# Editing a nanobody against a formylmethanofuran dehydrogenase subunit E domain-containing protein

The target was a formylmethanofuran dehydrogenase subunit E domain-containing protein from Coatesbacteria bacterium.

Target sequence: MKWQRIPVDDIQVVYKRAVGFHGHSGPYLALGVVVGLYGLKKIGSTGYSGIEVVVRCRGNTPDTCFIDGLQVATGCTMGKRNLTWREGDGLSAEFRSGDKHIKFRVIDEYEEMAKNCPDYESGLEIVEEILNTSPEEIVEVIN

Starting nanobody, numbered sequentially along the chain: DVQLQASGGGSVQAGGSLRLSCVASQNLSSSTIMGWYRQVPGSQRERVALIFRSFTIYAGSVEGRFTISRDNAKNSIYLQMNNLKPEDSAVYYCRAKRGRYYWGQGTQVTVSS

All structures and binding effects described here were computed and would need confirming by experiment.

## Ile33 to Asn

Incorporating the edit Ile33 to Asn in the binder's CDR1 was predicted to reduce affinity. The edit exchanged a branched hydrocarbon side chain for a polar amide of similar size. Neither the starting design nor the variant could be placed reliably on the target, so no particular contact could account for the difference. The starting design remained the baseline.

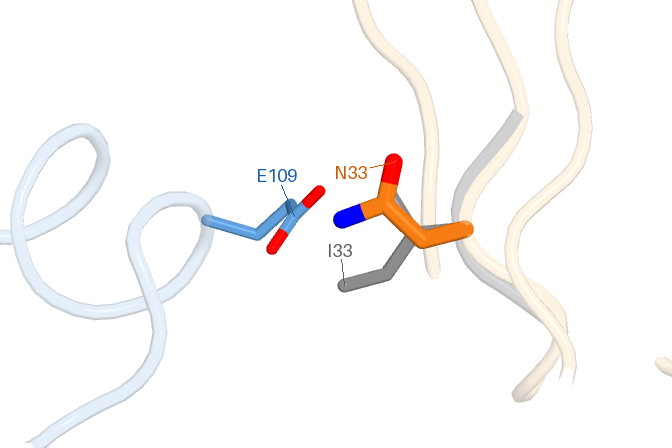
Ile33 to Asn near the target's Glu109, with the earlier binder laid onto the variant's pose, the old side chain in gray, the new one in orange and the target in blue. The close-ups each come from a single predicted structure, whose polar contacts are dashed; the text counts only contacts that most of the models share.

## Ile33 to Arg and Ile57 to His

In this binder, Ile33 to Arg in CDR1 together with Ile57 to His in CDR2 reduced predicted binding. Both edits replaced a nonpolar side chain with a larger, more polar one. The binder's position on the target was again uncertain before and after, and the decline could not be assigned to either edit alone. Both isoleucines were retained.

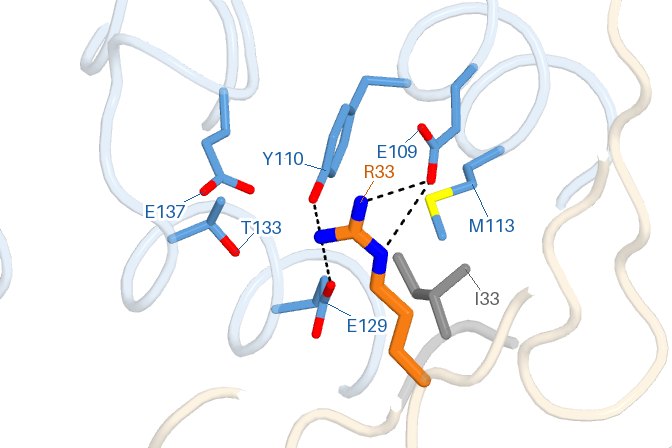
Ile33 to Arg, shown with the target's Glu109, Tyr110, Met113, Glu129, Thr133 and Glu137.

## Phe55 to Ile

Given the CDR2 edit Phe55 to Ile, the binder was expected to bind the target better. Where the starting design had lacked a well-defined binding mode, the variant had one, with Ile55 resting against Ile126 in a helix of the target.

Two aliphatic side chains can fit closely together and shield each other from water. Isoleucine may have managed this in a space that suited the broad, rigid ring of phenylalanine less well. This variant became the baseline.

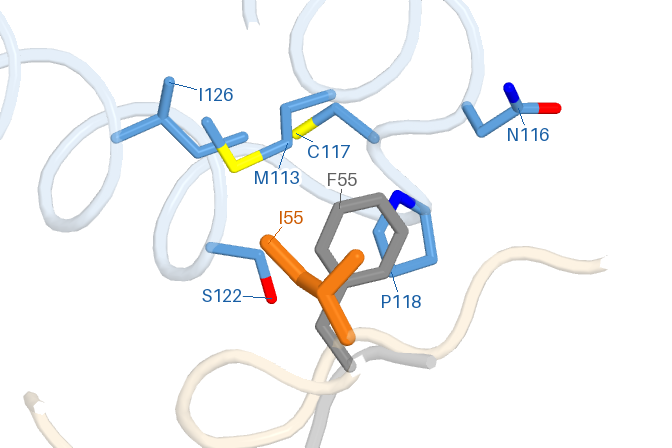
Phe55 to Ile among the target's Met113, Asn116, Pro118, Ser122 and Ile126.

## Ile57 to Tyr

Incorporating Ile57 to Tyr lowered the predicted affinity. In the baseline, this CDR2 isoleucine lay against the target's Glu112 and Met113, neighbors in a helix. With tyrosine, the binder could no longer be positioned with any certainty.

Methionine offers a nonpolar surface, as does the carbon stem of glutamate. A compact aliphatic group probably matched that surface better than a long aromatic side chain tipped with a hydroxyl. Ile57 was kept.

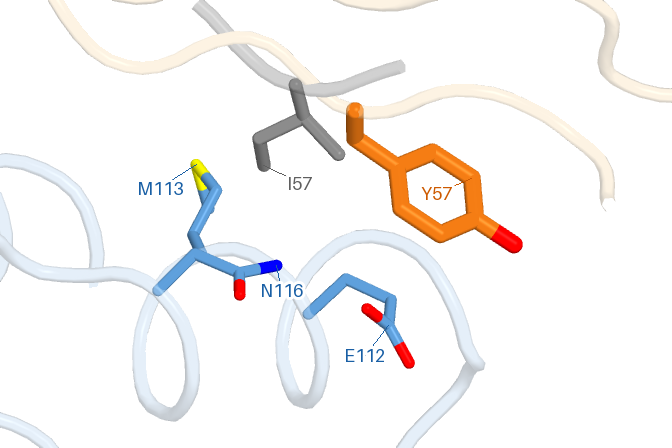
Ile57 to Tyr beside the target's Glu112, Met113 and Asn116.

## Ser54 to Lys

In this binder, the CDR2 edit Ser54 to Lys boosted computed binding. The serine had formed a hydrogen bond to the target's Ser122, whereas the lysine formed a salt bridge with the target's Asp119.

This face of the target was rich in acidic residues, so a long, positively charged side chain plausibly suited it. The benefit could have come from general charge complementarity as much as from that particular pairing. Lys54 joined Ile55 in the baseline.

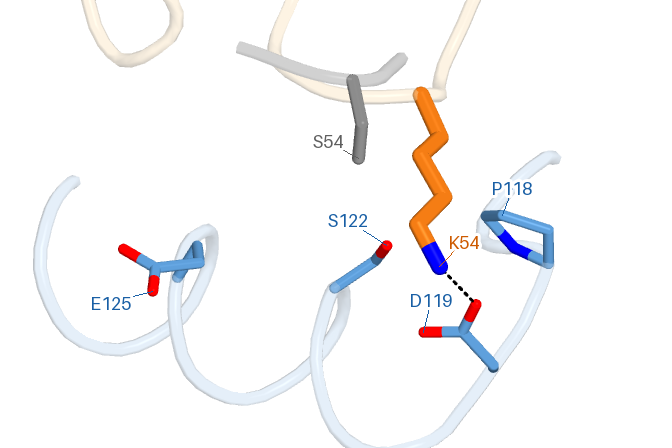
Ser54 to Lys, shown with the target's Pro118, Asp119, Ser122 and Glu125.

## Ile55 to Thr

With the edit Ile55 to Thr, the binder was predicted to bind the target far worse. Ile55 had been in contact with the target's Ser122 and Ile126, and the threonine variant had no dependable binding mode.

Threonine branches at the same carbon as isoleucine, but it is shorter and carries a hydroxyl. Branching alone was therefore not enough, and the position appeared to need more nonpolar surface to set against the target. The baseline was unchanged.

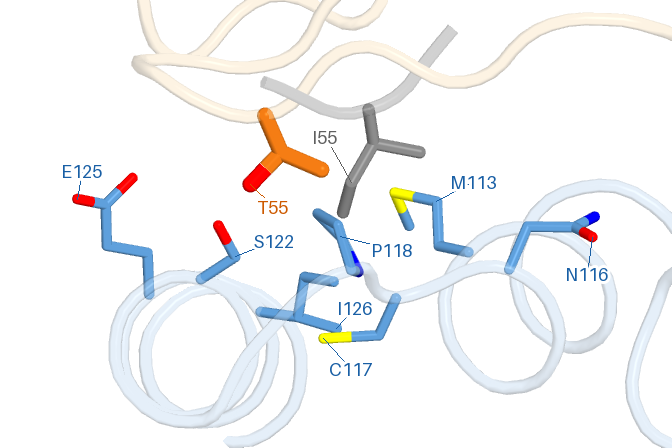
Ile55 to Thr among the target's Met113, Asn116, Pro118, Ser122 and Ile126.

## Lys54 to Arg

Incorporating Lys54 to Arg left the predicted affinity essentially unaltered. The lysine had paired with the target's Asp119, while the arginine made no consistent contact with the target.

Since the salt bridge disappeared at no clear cost, it was probably not essential. Both side chains are positively charged, which fitted the idea that a broad attraction to the acidic surface was what helped at this position. Lys54 stayed in the baseline.

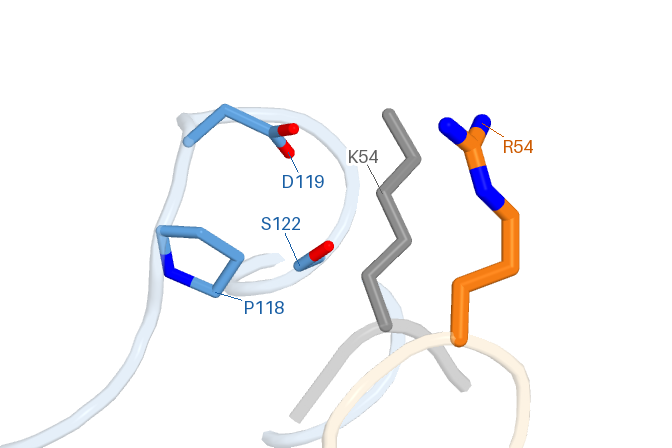
Lys54 to Arg near the target's Pro118, Asp119 and Ser122.

## Ile33 to Phe

In this binder, Ile33 to Phe sharply reduced predicted binding. The baseline's Ile33 touched the target's Met113 and Glu129, which lay on separate helical stretches. After the edit, the arrangement of the complex became uncertain.

Phenylalanine is also hydrophobic, so its ring may simply have been too bulky for the space. Together with the earlier asparagine variant, this suggested that position 33 needed both a nonpolar character and a modest size. The edit was discarded.

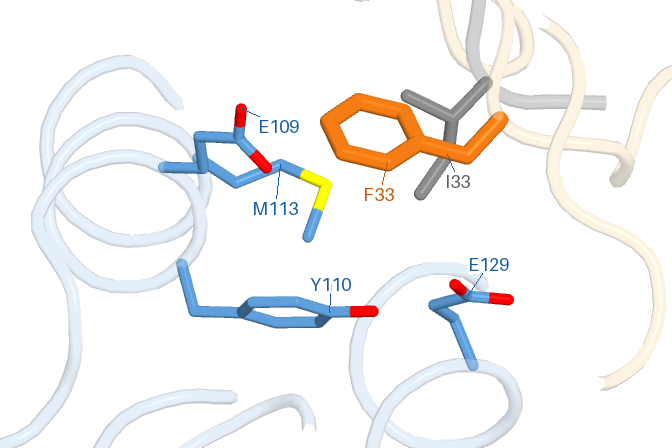
Ile33 to Phe, shown with the target's Glu109, Tyr110, Met113 and Glu129.

## Ile55 to Arg and Ile57 to Val

Given both Ile55 to Arg and Ile57 to Val, the binder was expected to bind much more weakly. In the baseline, Ile55 met the target's Ser122 and Ile126, while Ile57 covered its Glu112, Met113 and Asn116. The variant did not settle into a reliable position.

Arginine may have brought an unwelcome charge into a nonpolar contact, and valine, one carbon smaller than isoleucine, may have left a gap. Either or both could have been responsible. Neither edit was carried forward.

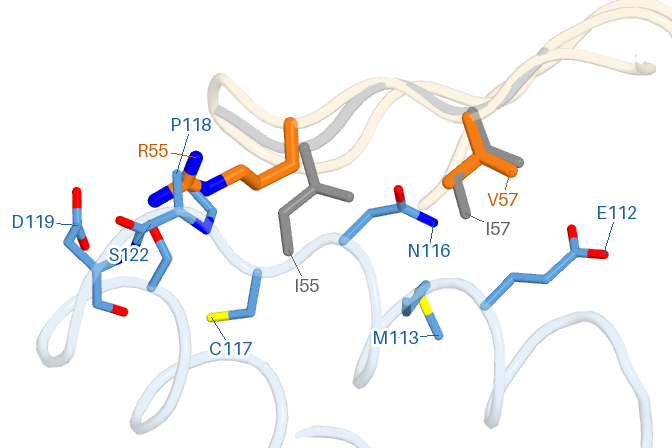
Ile55 to Arg and Ile57 to Val, with the variant laid onto the baseline's pose near the target's Glu112, Met113, Asn116, Pro118 and Ser122.

## Phe52 to Pro and Ile57 to Phe

Incorporating Phe52 to Pro and Ile57 to Phe, both in CDR2, caused a large fall in predicted affinity. Phe52 had spanned the target's Met113, Glu125 and Ile126, and Ile57 had lain along its Glu112, Met113 and Asn116. No trustworthy placement was found for the variant.

Proline removed a broad aromatic surface and would also have constrained the loop's backbone. Phenylalanine put a ring at position 57, where tyrosine had already fared poorly. These effects could not be separated, and the baseline kept both original residues.

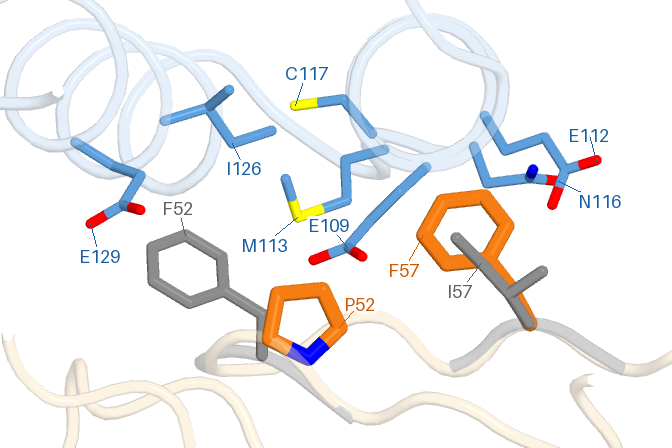
Phe52 to Pro and Ile57 to Phe, with the variant laid onto the baseline's pose near the target's Glu112, Met113, Asn116, Ile126 and Glu129.

## Arg95 to Glu

In this binder, Arg95 to Glu at the base of CDR3 greatly weakened modelled binding. The arginine had formed a salt bridge with the target's Glu109, and the variant lost its defined position on the target.

Reversing the charge would have removed an attraction and set two carboxylates near each other, which probably explained the size of the effect. Arg95 was retained.

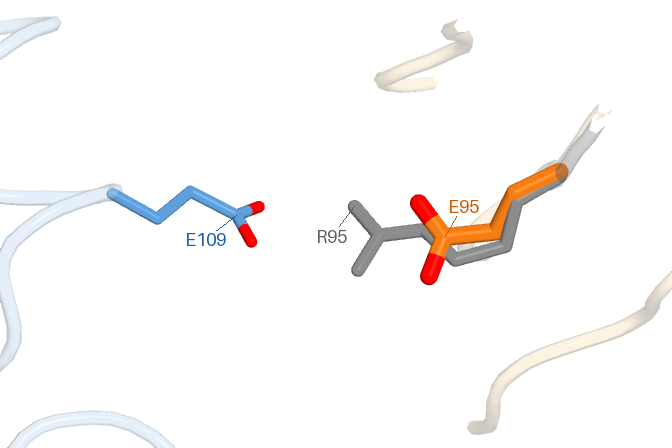
Arg95 to Glu beside the target's Glu109.

## Tyr101 to Trp

With the CDR3 edit Tyr101 to Trp, the binder was predicted to bind the target far better. The tyrosine had only grazed the target's Glu109. The tryptophan lay against the target's Ile107, Glu109 and Glu137 and made a hydrogen bond to the backbone of Glu137. Its larger double ring, which carries a hydrogen-bond donor, seemed to fill a space that tyrosine had left mostly unused.

Contacts also changed elsewhere. The binder's Ile33 gained contact with the target's Tyr110, and in the framework Tyr37 formed a hydrogen bond to the target's Glu109 and Arg47 a salt bridge with its Asp108. The binder's Lys97 lost a hydrogen bond to Tyr110. The gain may thus have reflected a better seating of the whole binder. This variant became the baseline.

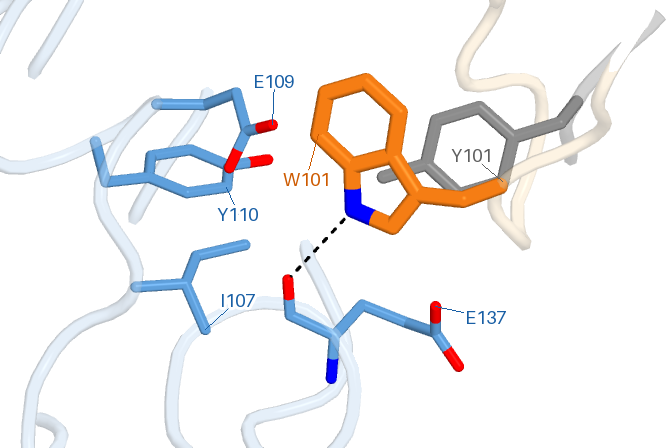
Tyr101 to Trp among the target's Ile107, Glu109, Tyr110 and Glu137.

## Leu28 to Val

Incorporating Leu28 to Val in CDR1 raised the predicted affinity. Neither residue made lasting contact with the target. The salt bridge between the binder's Lys54 and the target's Asp119 reappeared in this variant, although the arginine variant had suggested that it counted for little. The contacts gave no clear explanation, and an indirect effect on loop shape was only a possibility. Val28 was carried forward.

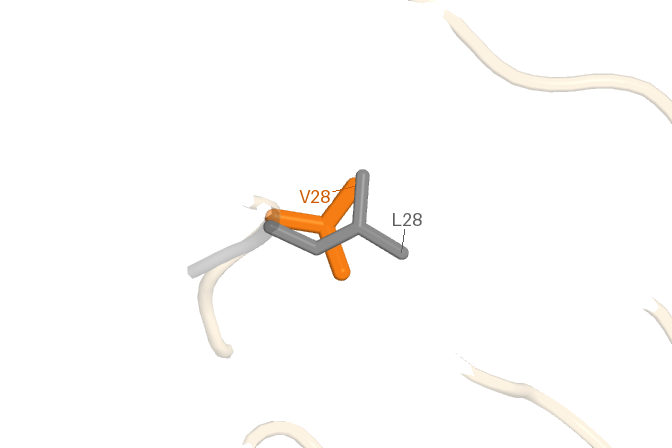
Leu28 to Val, with no target residue close enough to be drawn.

## Ser31 to Leu

In this binder, the CDR1 edit Ser31 to Leu reduced computed binding. The serine had made marginal contact with the target's Glu129, and the leucine had no persistent partner, although the neighboring Thr32 of the binder gained a hydrogen bond to Glu129.

These small shifts did not readily explain the decline. Leucine may have added nonpolar surface with nothing to bury it against. Ser31 was kept.

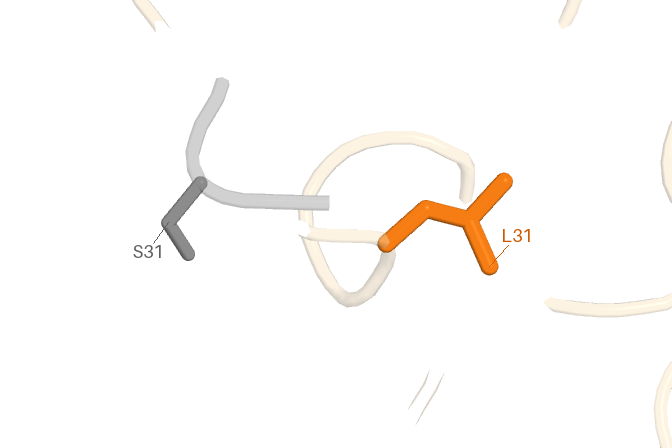
Ser31 to Leu, with the earlier binder laid onto the variant's pose and no target residue close enough to be drawn.

## Ile55 to Leu and Arg98 to Ile

Given Ile55 to Leu in CDR2 and Arg98 to Ile in CDR3, the binder was expected to bind the target better. In the baseline, Ile55 touched the target's Pro118 and Ile126, whereas Leu55 turned to its Met113 and Asn116. Position 98 had no regular target contact with either side chain, and the salt bridge from the binder's Lys54 to Asp119 was lost.

Leucine preserved the size and aliphatic character of position 55 while branching farther from the backbone, which may have improved the fit. An indirect contribution from Ile98 was also possible, so neither edit could take the credit alone. Both were adopted.

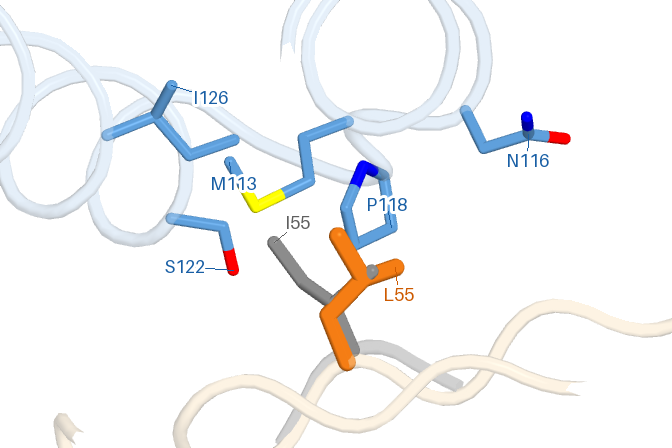
Ile55 to Leu among the target's Met113, Asn116, Pro118, Ser122 and Ile126.

## The resulting design and what the target favored

The best design overall differed from the start by Leu28 to Val, Ser54 to Lys, Phe55 to Leu, Arg98 to Ile and Tyr101 to Trp. It was predicted to bind far better than the starting nanobody, through a well-defined interface.

Final nanobody: DVQLQASGGGSVQAGGSLRLSCVASQNVSSSTIMGWYRQVPGSQRERVALIFRKLTIYAGSVEGRFTISRDNAKNSIYLQMNNLKPEDSAVYYCRAKIGRWYWGQGTQVTVSS

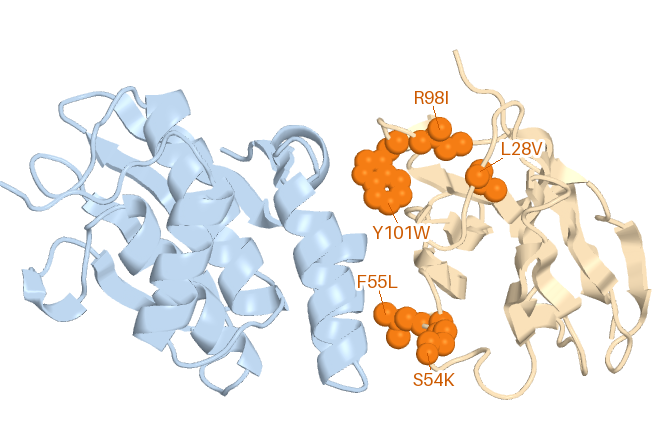
The whole final complex, with the target in pale blue, the binder in pale orange and the side chains that differ from the start as orange spheres.

The predictions favored a nonpolar cluster around the target's Met113, formed by the binder's Ile33, Phe52, Leu55 and Ile57. Medium-sized aliphatic side chains suited positions 33, 55 and 57, while the ring of Phe52 also reached the target's Glu125, Ile126 and Glu129. Position 101 favored tryptophan, which contacted the target's Ile107, Glu109, Tyr110 and Glu137 and hydrogen-bonded with the backbone of Glu137.

Around these contacts, the models paired the target's acidic residues with basic and hydrogen-bonding side chains. The binder's Arg95 and Tyr37 engaged Glu109, its Arg47 paired with Asp108 and Glu112, and its Lys97 paired with Glu129 and hydrogen-bonded to Thr133. Of these binder positions, only 95 was tested by an edit. Position 54 did about equally well with lysine or arginine, without needing a fixed salt bridge.

The predictions argued against aromatic rings at positions 33, 55 and 57, small polar residues at 33 and 55, leucine at 31 and, strongly, a negative charge at 95. Arginine at 33 or 55, histidine or valine at 57 and proline at 52 were also suspect, though each appeared only alongside another edit. Overall, they favored closely fitted nonpolar side chains at the center, a large aromatic ring at position 101 and positive charge facing the surrounding carboxylates.